# Refining a nanobody against a stress responsive A/B barrel domain

The target is a stress responsive A/B barrel domain from Betaproteobacteria.

Target sequence: MKIRHLVLLRFKQDTPASEQARCMRDFAKLADLIEGIVDFEHGANSSPEGLDKGYTHAAIVTFAGPAFRDAYLDHATHLAFVARLKPWLDEVLVFDYGI

Starting nanobody, numbered sequentially rather than by an antibody scheme: QVQLVESGGGLVQAGDSLRLSCAASGRTFSLYFTGWFRQALGKEREFVAVISLKSGFTYYTDSVKGRFTISRDNAKNTVYLQMNSLKPEDTAVYYCARARSMWDILLGKGDGYIYWGQGTQVTVSS

All structures and binding effects described here are computed predictions, not experimental measurements.

## Round 1: S55G/Y59F/L106Q

When S55G/Y59F/L106Q is introduced into the starting design, predicted binding declines sharply. Originally, binder Ser55 hydrogen-bonds to target Asp74, and binder Tyr59 rests on target Ala83. Binder Leu106 lies against the target's helical Val82, Ala83 and Lys86, with a backbone hydrogen bond to the last.

The variant cannot be placed reliably, so its contacts are unknown. Polar glutamine may suit that largely nonpolar surface poorly, but any of the substitutions could contribute. The starting design remains the incumbent, the best so far.

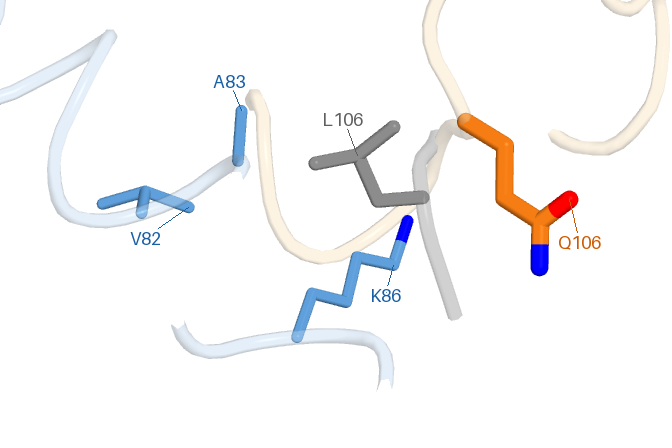
L106Q beside target Val82, Ala83 and Lys86, with the old side chain gray, the new one orange and target residues blue. These views use one predicted model apiece and draw its polar contacts as dashes; some don't hold up in repeat predictions, and the text doesn't count them.

## Round 2: W103F

Following W103F, the complex shows improved binding in the model. In CDR3, the binder's third recognition loop, phenylalanine covers the same hydrophobic patch as tryptophan: target Val82, Leu85, Leu89 and Val92. Binder Met102 gains contact with target Ala83, while binder Leu107 loses target Val92.

The smaller ring may fit more comfortably, and it has no polar NH to accommodate. This variant becomes the incumbent.

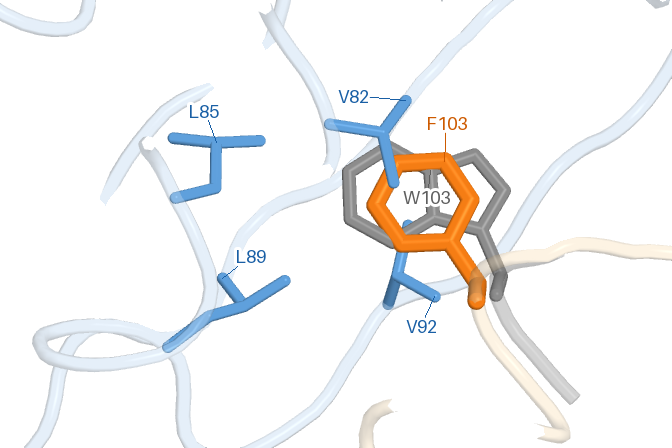
W103F with target Val82, Leu85, Leu89 and Val92.

## Round 3: S55N/M102I/F103Y

With S55N/M102I/F103Y, binding is expected to decrease relative to the incumbent. Binder Tyr103 keeps the hydrophobic patch, while binder Ile102 holds target Leu79 and Val82 but loses Ala83.

The binder's CDR2 also rearranges around target Asp74: Asn55 bonds to its backbone in place of the Ser55 hydrogen bond, Lys54 gains a salt bridge, and Ser52 loses its hydrogen bond. No single cause emerges, and the variant is dropped.

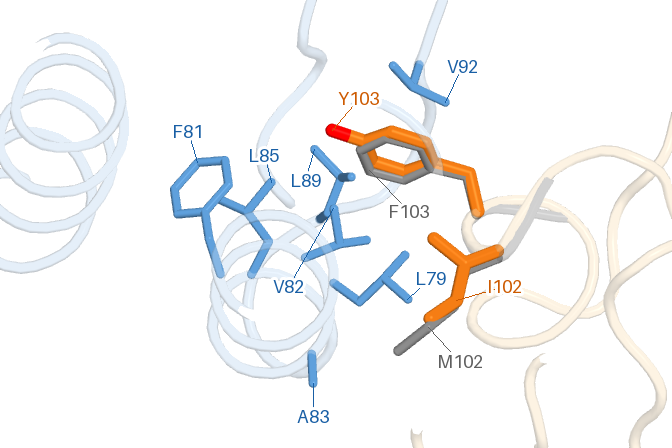
F103Y and M102I with target residues including Leu79, Val82, Ala83 and Leu85.

## Round 4: K54S/M102I/F103Y

The predicted effect of K54S/M102I/F103Y is to reduce binding. Binder Ser54 hydrogen-bonds to target Asp74, which lysine only leaned against, and binder Ser55 gains a bond to that residue's backbone. Binder Tyr103 keeps its patch, and Ile102 again misses target Ala83.

Added hydrogen bonds need not help, since exposed polar groups already bond with water. The incumbent stays.

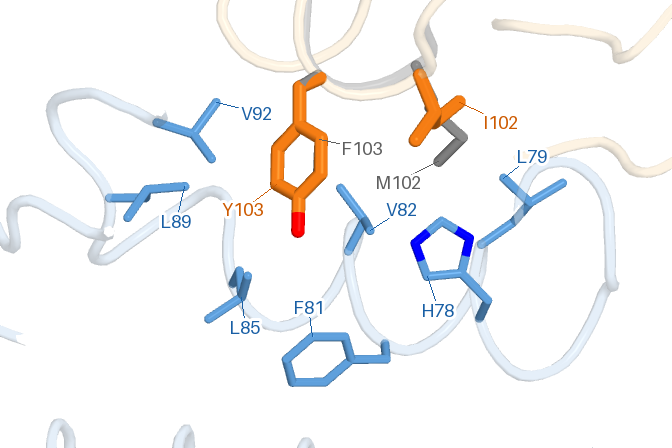
F103Y and M102I with target residues including Leu79, Val82, Leu89 and Val92.

## Round 5: S55N/F103Y/D104L

When S55N/F103Y/D104L enters the incumbent, predicted binding improves. As in round 3, binder Asn55 bonds to the backbone of target Asp74, binder Lys54 gains its salt bridge, Ser52 loses its hydrogen bond, and Tyr103 keeps the hydrophobic patch.

This time, however, the binder retains Met102 and swaps the charged Asp104 of CDR3 for leucine. Neither residue at 104 touches the target consistently, so contacts reveal no role for it. All three substitutions are carried forward.

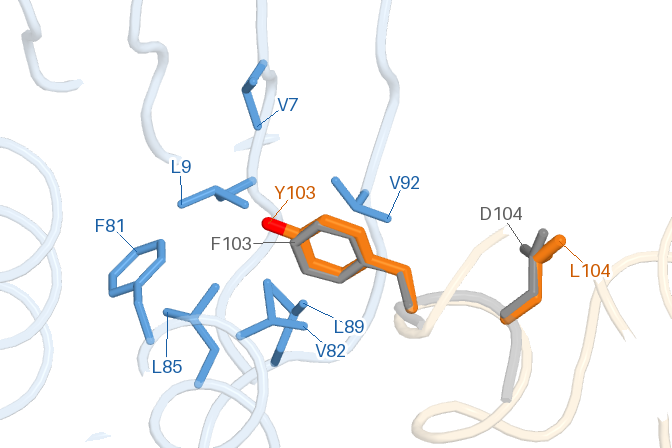
F103Y and D104L with target residues including Val82, Leu85, Leu89 and Val92.

## Round 6: F29S/M102I/K109R

Following F29S/M102I/K109R, modelled binding is essentially unchanged. In the binder's CDR3, Arg109 does what lysine did, forming salt bridges with target strand residues Asp90 and Glu91 and a hydrogen bond to the Asp90 backbone. Either positive side chain appears to suit this acidic spot.

Binder position 29, in CDR1, has no lasting contact before or after, and Ile102 gives up target Ala83. The incumbent is retained.

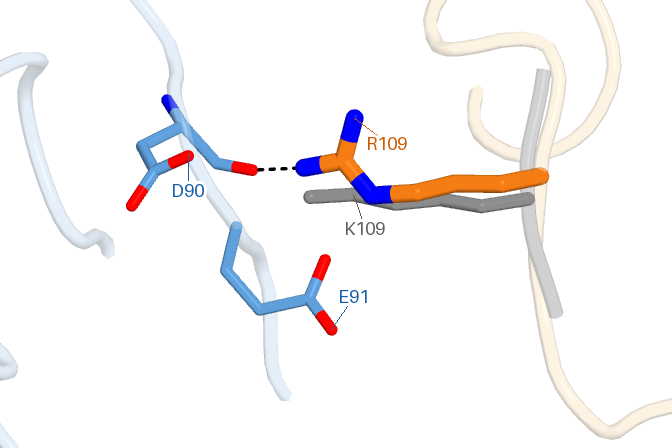
K109R beside target Asp90 and Glu91.

## Round 7: F33V/Y59V/Y103E

With F33V/Y59V/Y103E, binding is expected to fall far below that of the incumbent. The binder loses the rings that cover target Leu79 (from position 33), Ala83 (from 59) and the hydrophobic patch (from 103), and no dependable bound structure emerges.

Valines may be too short, and burying glutamate among hydrocarbon side chains is generally costly. These effects cannot be separated here, and the set is discarded.

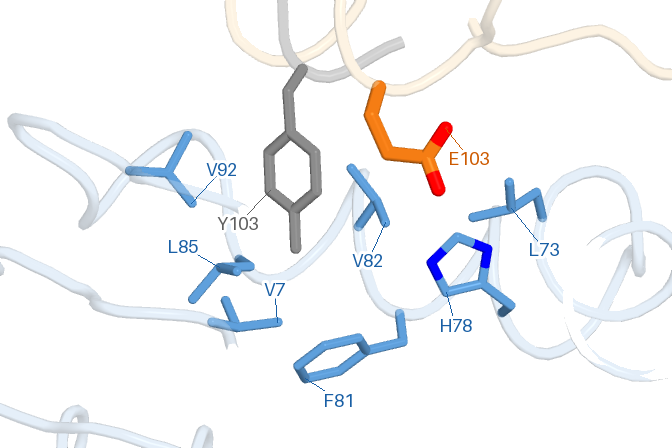
Y103E with target residues including Phe81, Val82, Leu85 and Val92.

## Round 8: M102I

What M102I alone does to predicted binding is essentially nothing. The shorter, branched isoleucine keeps target Leu79 and Val82 and loses Ala83, so that last contact seems dispensable. The incumbent keeps methionine.

This variant differs from that of round 3 only by D104L, yet it matches a better incumbent. The comparison suggests that binder Leu104 helps, despite lacking a steady contact.

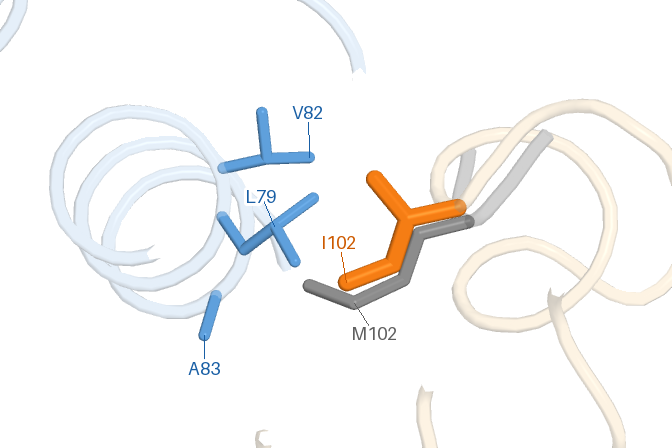
M102I with target Leu79, Val82 and Ala83.

## Round 9: Y32K/K54S/Y113L

When Y32K/K54S/Y113L is introduced, computed binding improves. In CDR1, binder Lys32 forms a salt bridge with target Asp74, where tyrosine had no stable contact. Binder position 54 surrenders its own bridge to Asp74 and, as serine, only grazes it. Binder position 113, in CDR3, makes no steady contact either way.

The positive charge may be better placed at 32, although no substitution is isolated. All three pass into the new incumbent.

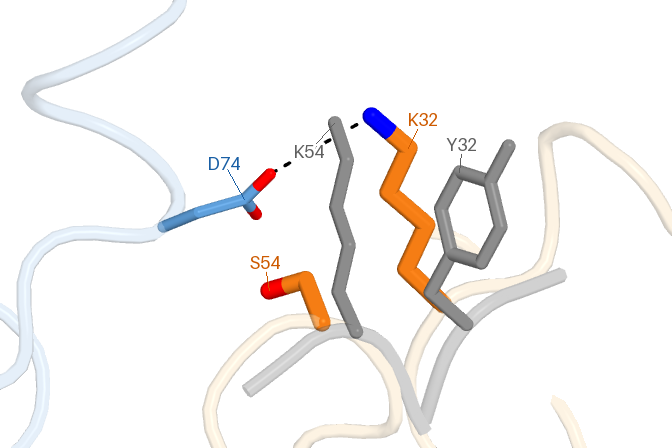
K54S and Y32K around target Asp74.

## Round 10: S52F

Following S52F, the complex shows impaired binding in the model. Binder Ser52 in CDR2 merely brushes target Leu79, whereas phenylalanine presses against both Leu79 and Asp74. Binder Tyr59 also gains contact with target Lys86.

The extra contacts do not explain the decline, though the ring might crowd the charged aspartate or screen it from water. Serine stays.

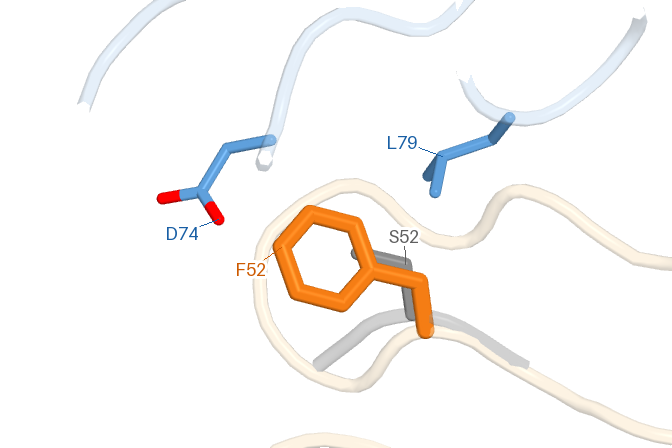
S52F with target Asp74 and Leu79.

## Round 11: F33S/L106I/K109I

With F33S/L106I/K109I, binding is expected to drop steeply. Binder Ser33 loses the ring's hold on target Leu79 and scarcely reaches Asp74. Binder Ile106 leaves target Lys86, backbone hydrogen bond included, and lies on Leu79, Val82 and Ala83. Binder Ile109 loses the polar links to target Asp90 and Glu91.

The whole nanobody shifts, and its Lys32 and Asn55 lose their bonds to target Asp74. New contacts from binder Tyr59 and Met102 apparently fail to compensate, and the incumbent stands.

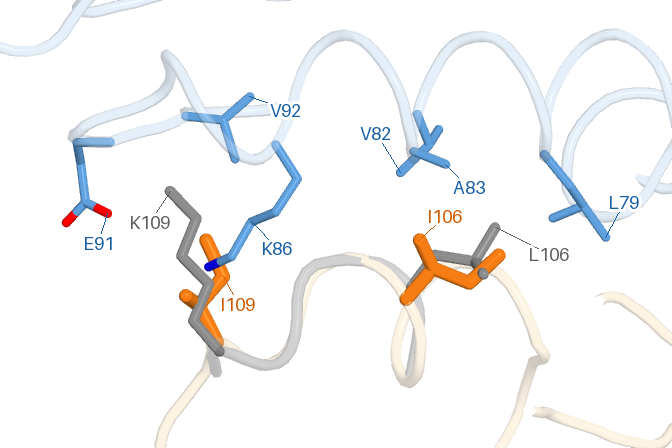
L106I and K109I, with the old binder laid onto the new pose, near target Leu79, Val82, Lys86 and Glu91.

## Round 12: K32H/Y59L/L107I

The predicted effect of K32H/Y59L/L107I is a large reduction in binding. Binder His32 replaces the salt bridge to target Asp74 with a hydrogen bond. Binder Leu59 still meets target Ala83, and binder Ile107 keeps target Leu89 while adding Glu91.

These modest contact changes hardly explain so large a loss. Histidine's mostly neutral state or the altered shapes at 59 and 107 could matter. Nothing is carried forward.

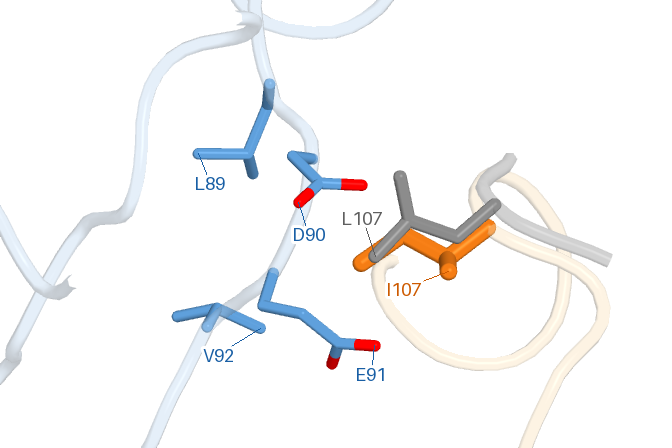
L107I with target Leu89, Asp90, Glu91 and Val92.

## Round 13: S54E

When S54E is introduced, predicted binding holds steady. Serine hardly reaches target Asp74, while glutamate lies against it, bringing like charges together. Water or the binder's Lys32 may soften the repulsion. The incumbent keeps serine.

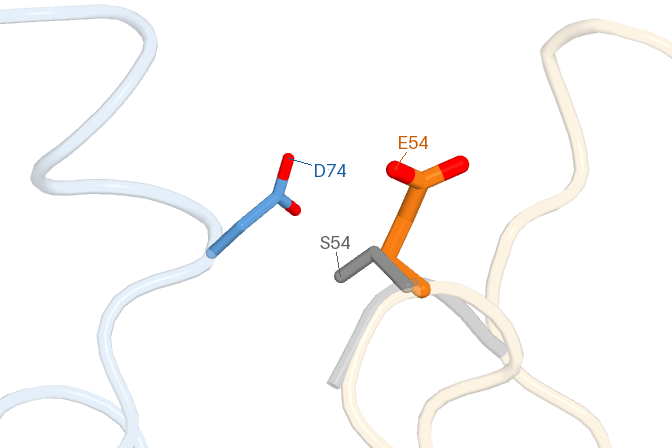
S54E beside target Asp74.

## Round 14: S52I/Y59L/L106P

Following S52I/Y59L/L106P, modelled binding is severely impaired, and the variant has no reliable placement. In the incumbent, Ser52 sits near target Leu79, Tyr59 meets target Ala83, and Leu106 engages target Val82 and Lys86.

Proline restricts the backbone and could distort CDR3, but the CDR2 substitutions may also contribute, especially as Y59L featured in round 12. The set is rejected.

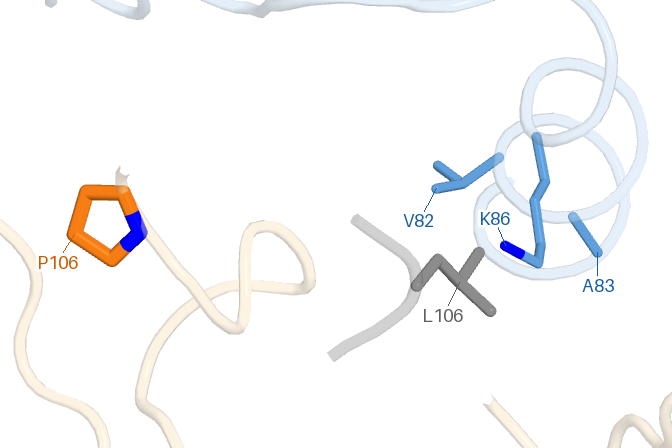
L106P, with the variant laid onto the earlier design's pose, beside target Val82, Ala83 and Lys86.

## Round 15: F57P

With F57P, binding is expected to decrease greatly. Binder Phe57 in CDR2 spans Ala76, Leu79 and Ala80 on the target helix, whereas proline reaches only Ala76. Binder Phe33 moves from target Leu79 to Asp74, binder Met102 trades target Ala83 for His78, and binder Ser54 gains a hydrogen bond to target Asp74.

The small alanines probably leave a flat surface suited to a broad ring, and proline may also bend the loop. Phenylalanine stays.

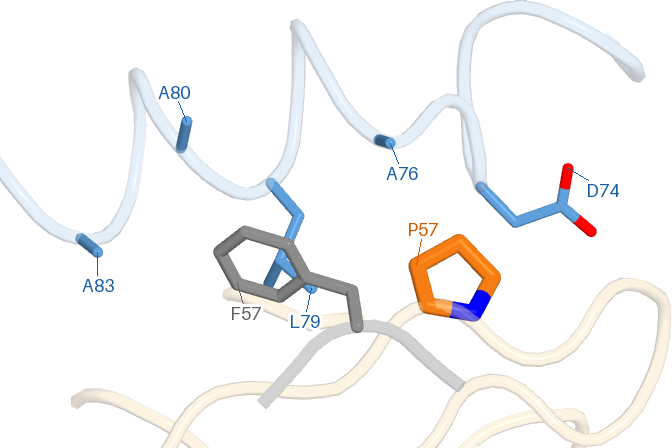
F57P with target residues including Ala76, Leu79 and Ala80.

## Round 16: Y103G

What Y103G does to predicted binding is reduce it drastically. Glycine has no side chain to lay on target Val82, Leu85, Leu89 and Val92. The losses spread: binder Phe47, in the framework, leaves target Lys86, binder Met102 leaves target Val82, and binder Lys109 loses its bond to the backbone of target Asp90.

The ring thus appears to anchor the surrounding interface as well as cover its own patch. The incumbent keeps tyrosine.

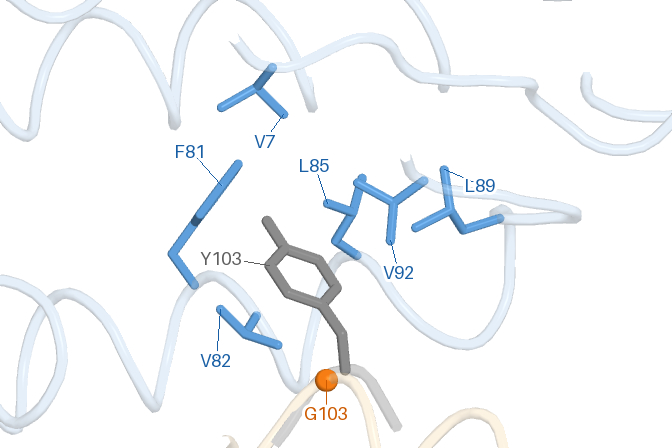
Y103G with target residues including Val82, Leu85, Leu89 and Val92.

## Round 17: S54L

When S54L is introduced, computed binding stays level. Leucine rests against target Asp74, which serine only skims. Since serine, glutamate and leucine fare alike, binder position 54 seems to contribute little in this background. The incumbent is unchanged.

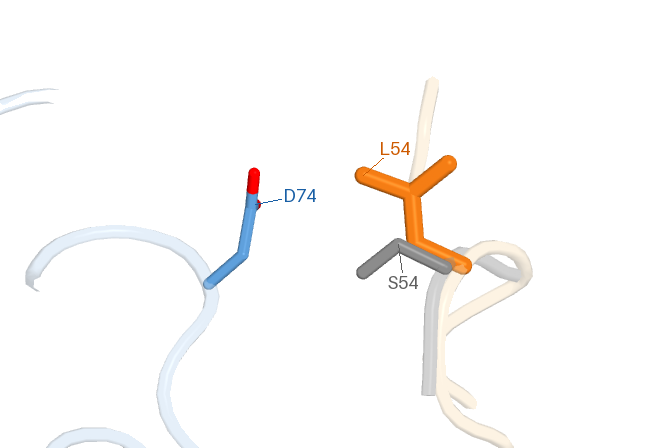
S54L beside target Asp74.

## Round 18: F33L/F57V/Y103F

Following F33L/F57V/Y103F, the complex shows much weaker predicted binding. Binder Phe103 preserves the hydrophobic patch contacts, but Leu33 only grazes target Leu79 and Asp74, and binder Val57 retains just target Ala76. Binder Lys32 and Ser52 gain hydrogen bonds, while Phe47 loses target Lys86, Met102 loses target Ala83, and Lys109 loses its salt bridge to target Asp90.

Phenylalanine served well at 103 earlier, so poorer coverage of the helix by positions 33 and 57 is the likelier cause. The variant is set aside.

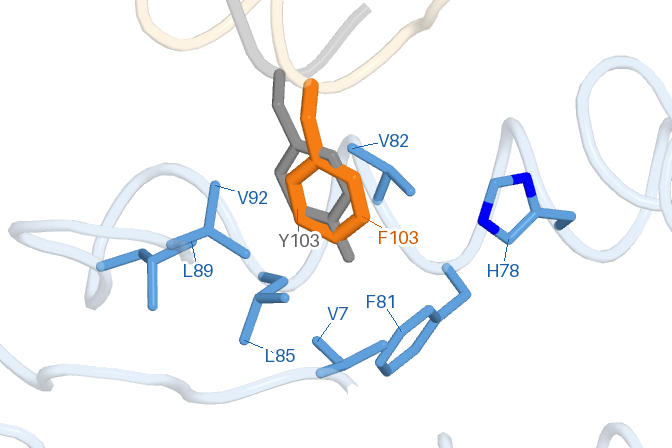
Y103F with target residues including Val82, Leu85, Leu89 and Val92.

## Round 19: F33W/S52L/L106Y

With F33W/S52L/L106Y, binding is expected to fall sharply, and no trustworthy complex is obtained. Each substitution enlarges a binder side chain: 33 and 52 beside target Leu79, and 106 against target Val82 and Lys86. Crowding is plausible, though there are no contacts to confirm it. The incumbent remains.

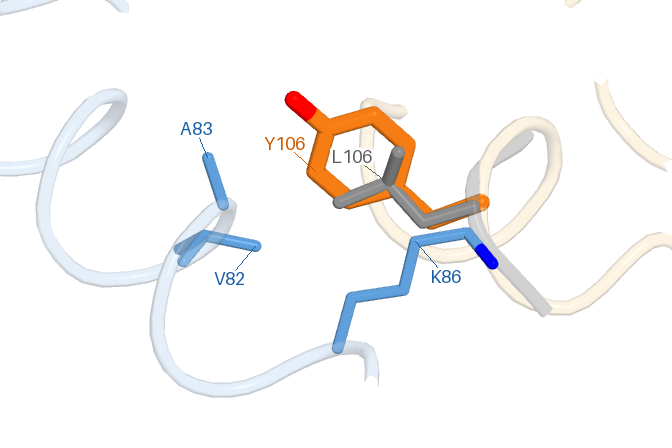
L106Y with target Val82, Ala83 and Lys86.

## The final design

The best design comes from round 9 and carries Y32K/K54S/S55N/W103Y/D104L/Y113L. Its predicted binding is far better than that of the starting nanobody.

Final sequence: QVQLVESGGGLVQAGDSLRLSCAASGRTFSLKFTGWFRQALGKEREFVAVISLSNGFTYYTDSVKGRFTISRDNAKNTVYLQMNSLKPEDTAVYYCARARSMYLILLGKGDGLIYWGQGTQVTVSS

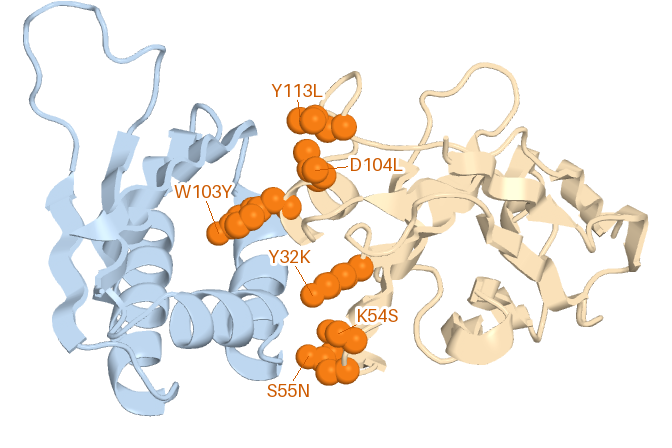
The final complex, with the target pale blue, the binder pale orange and side chains that differ from the start as orange spheres.

## What this target wants from a binder

The predictions favor a hydrophobic center built on aromatic rings at binder positions 103 and 57. Phenylalanine or tyrosine at 103 covers target Val82, Leu85, Leu89 and Val92, while phenylalanine at 57 covers target Ala76, Leu79 and Ala80. Binder Phe33, Tyr59, Leu106 and Leu107 extend this surface and look worth keeping, although they were only changed in combinations. Methionine and isoleucine both serve at 102.

At the edges, the predictions favor partners for the target's acidic residues: binder Lys32 and Asn55 at target Asp74, and lysine or arginine at binder position 109 for target Asp90 and Glu91. They also prefer leucine to aspartate at binder position 104, for reasons the contacts do not show, and allow variety at 54.

They disfavor glycine at binder position 103, proline at 57 and phenylalanine at 52. Combinations that put a charge at 103, shrink the helix-facing rings or replace binder Leu106 also fare badly. Extra contacts alone are a poor guide, and the favored designs keep the hydrophobic center covered with complementary charges on either side.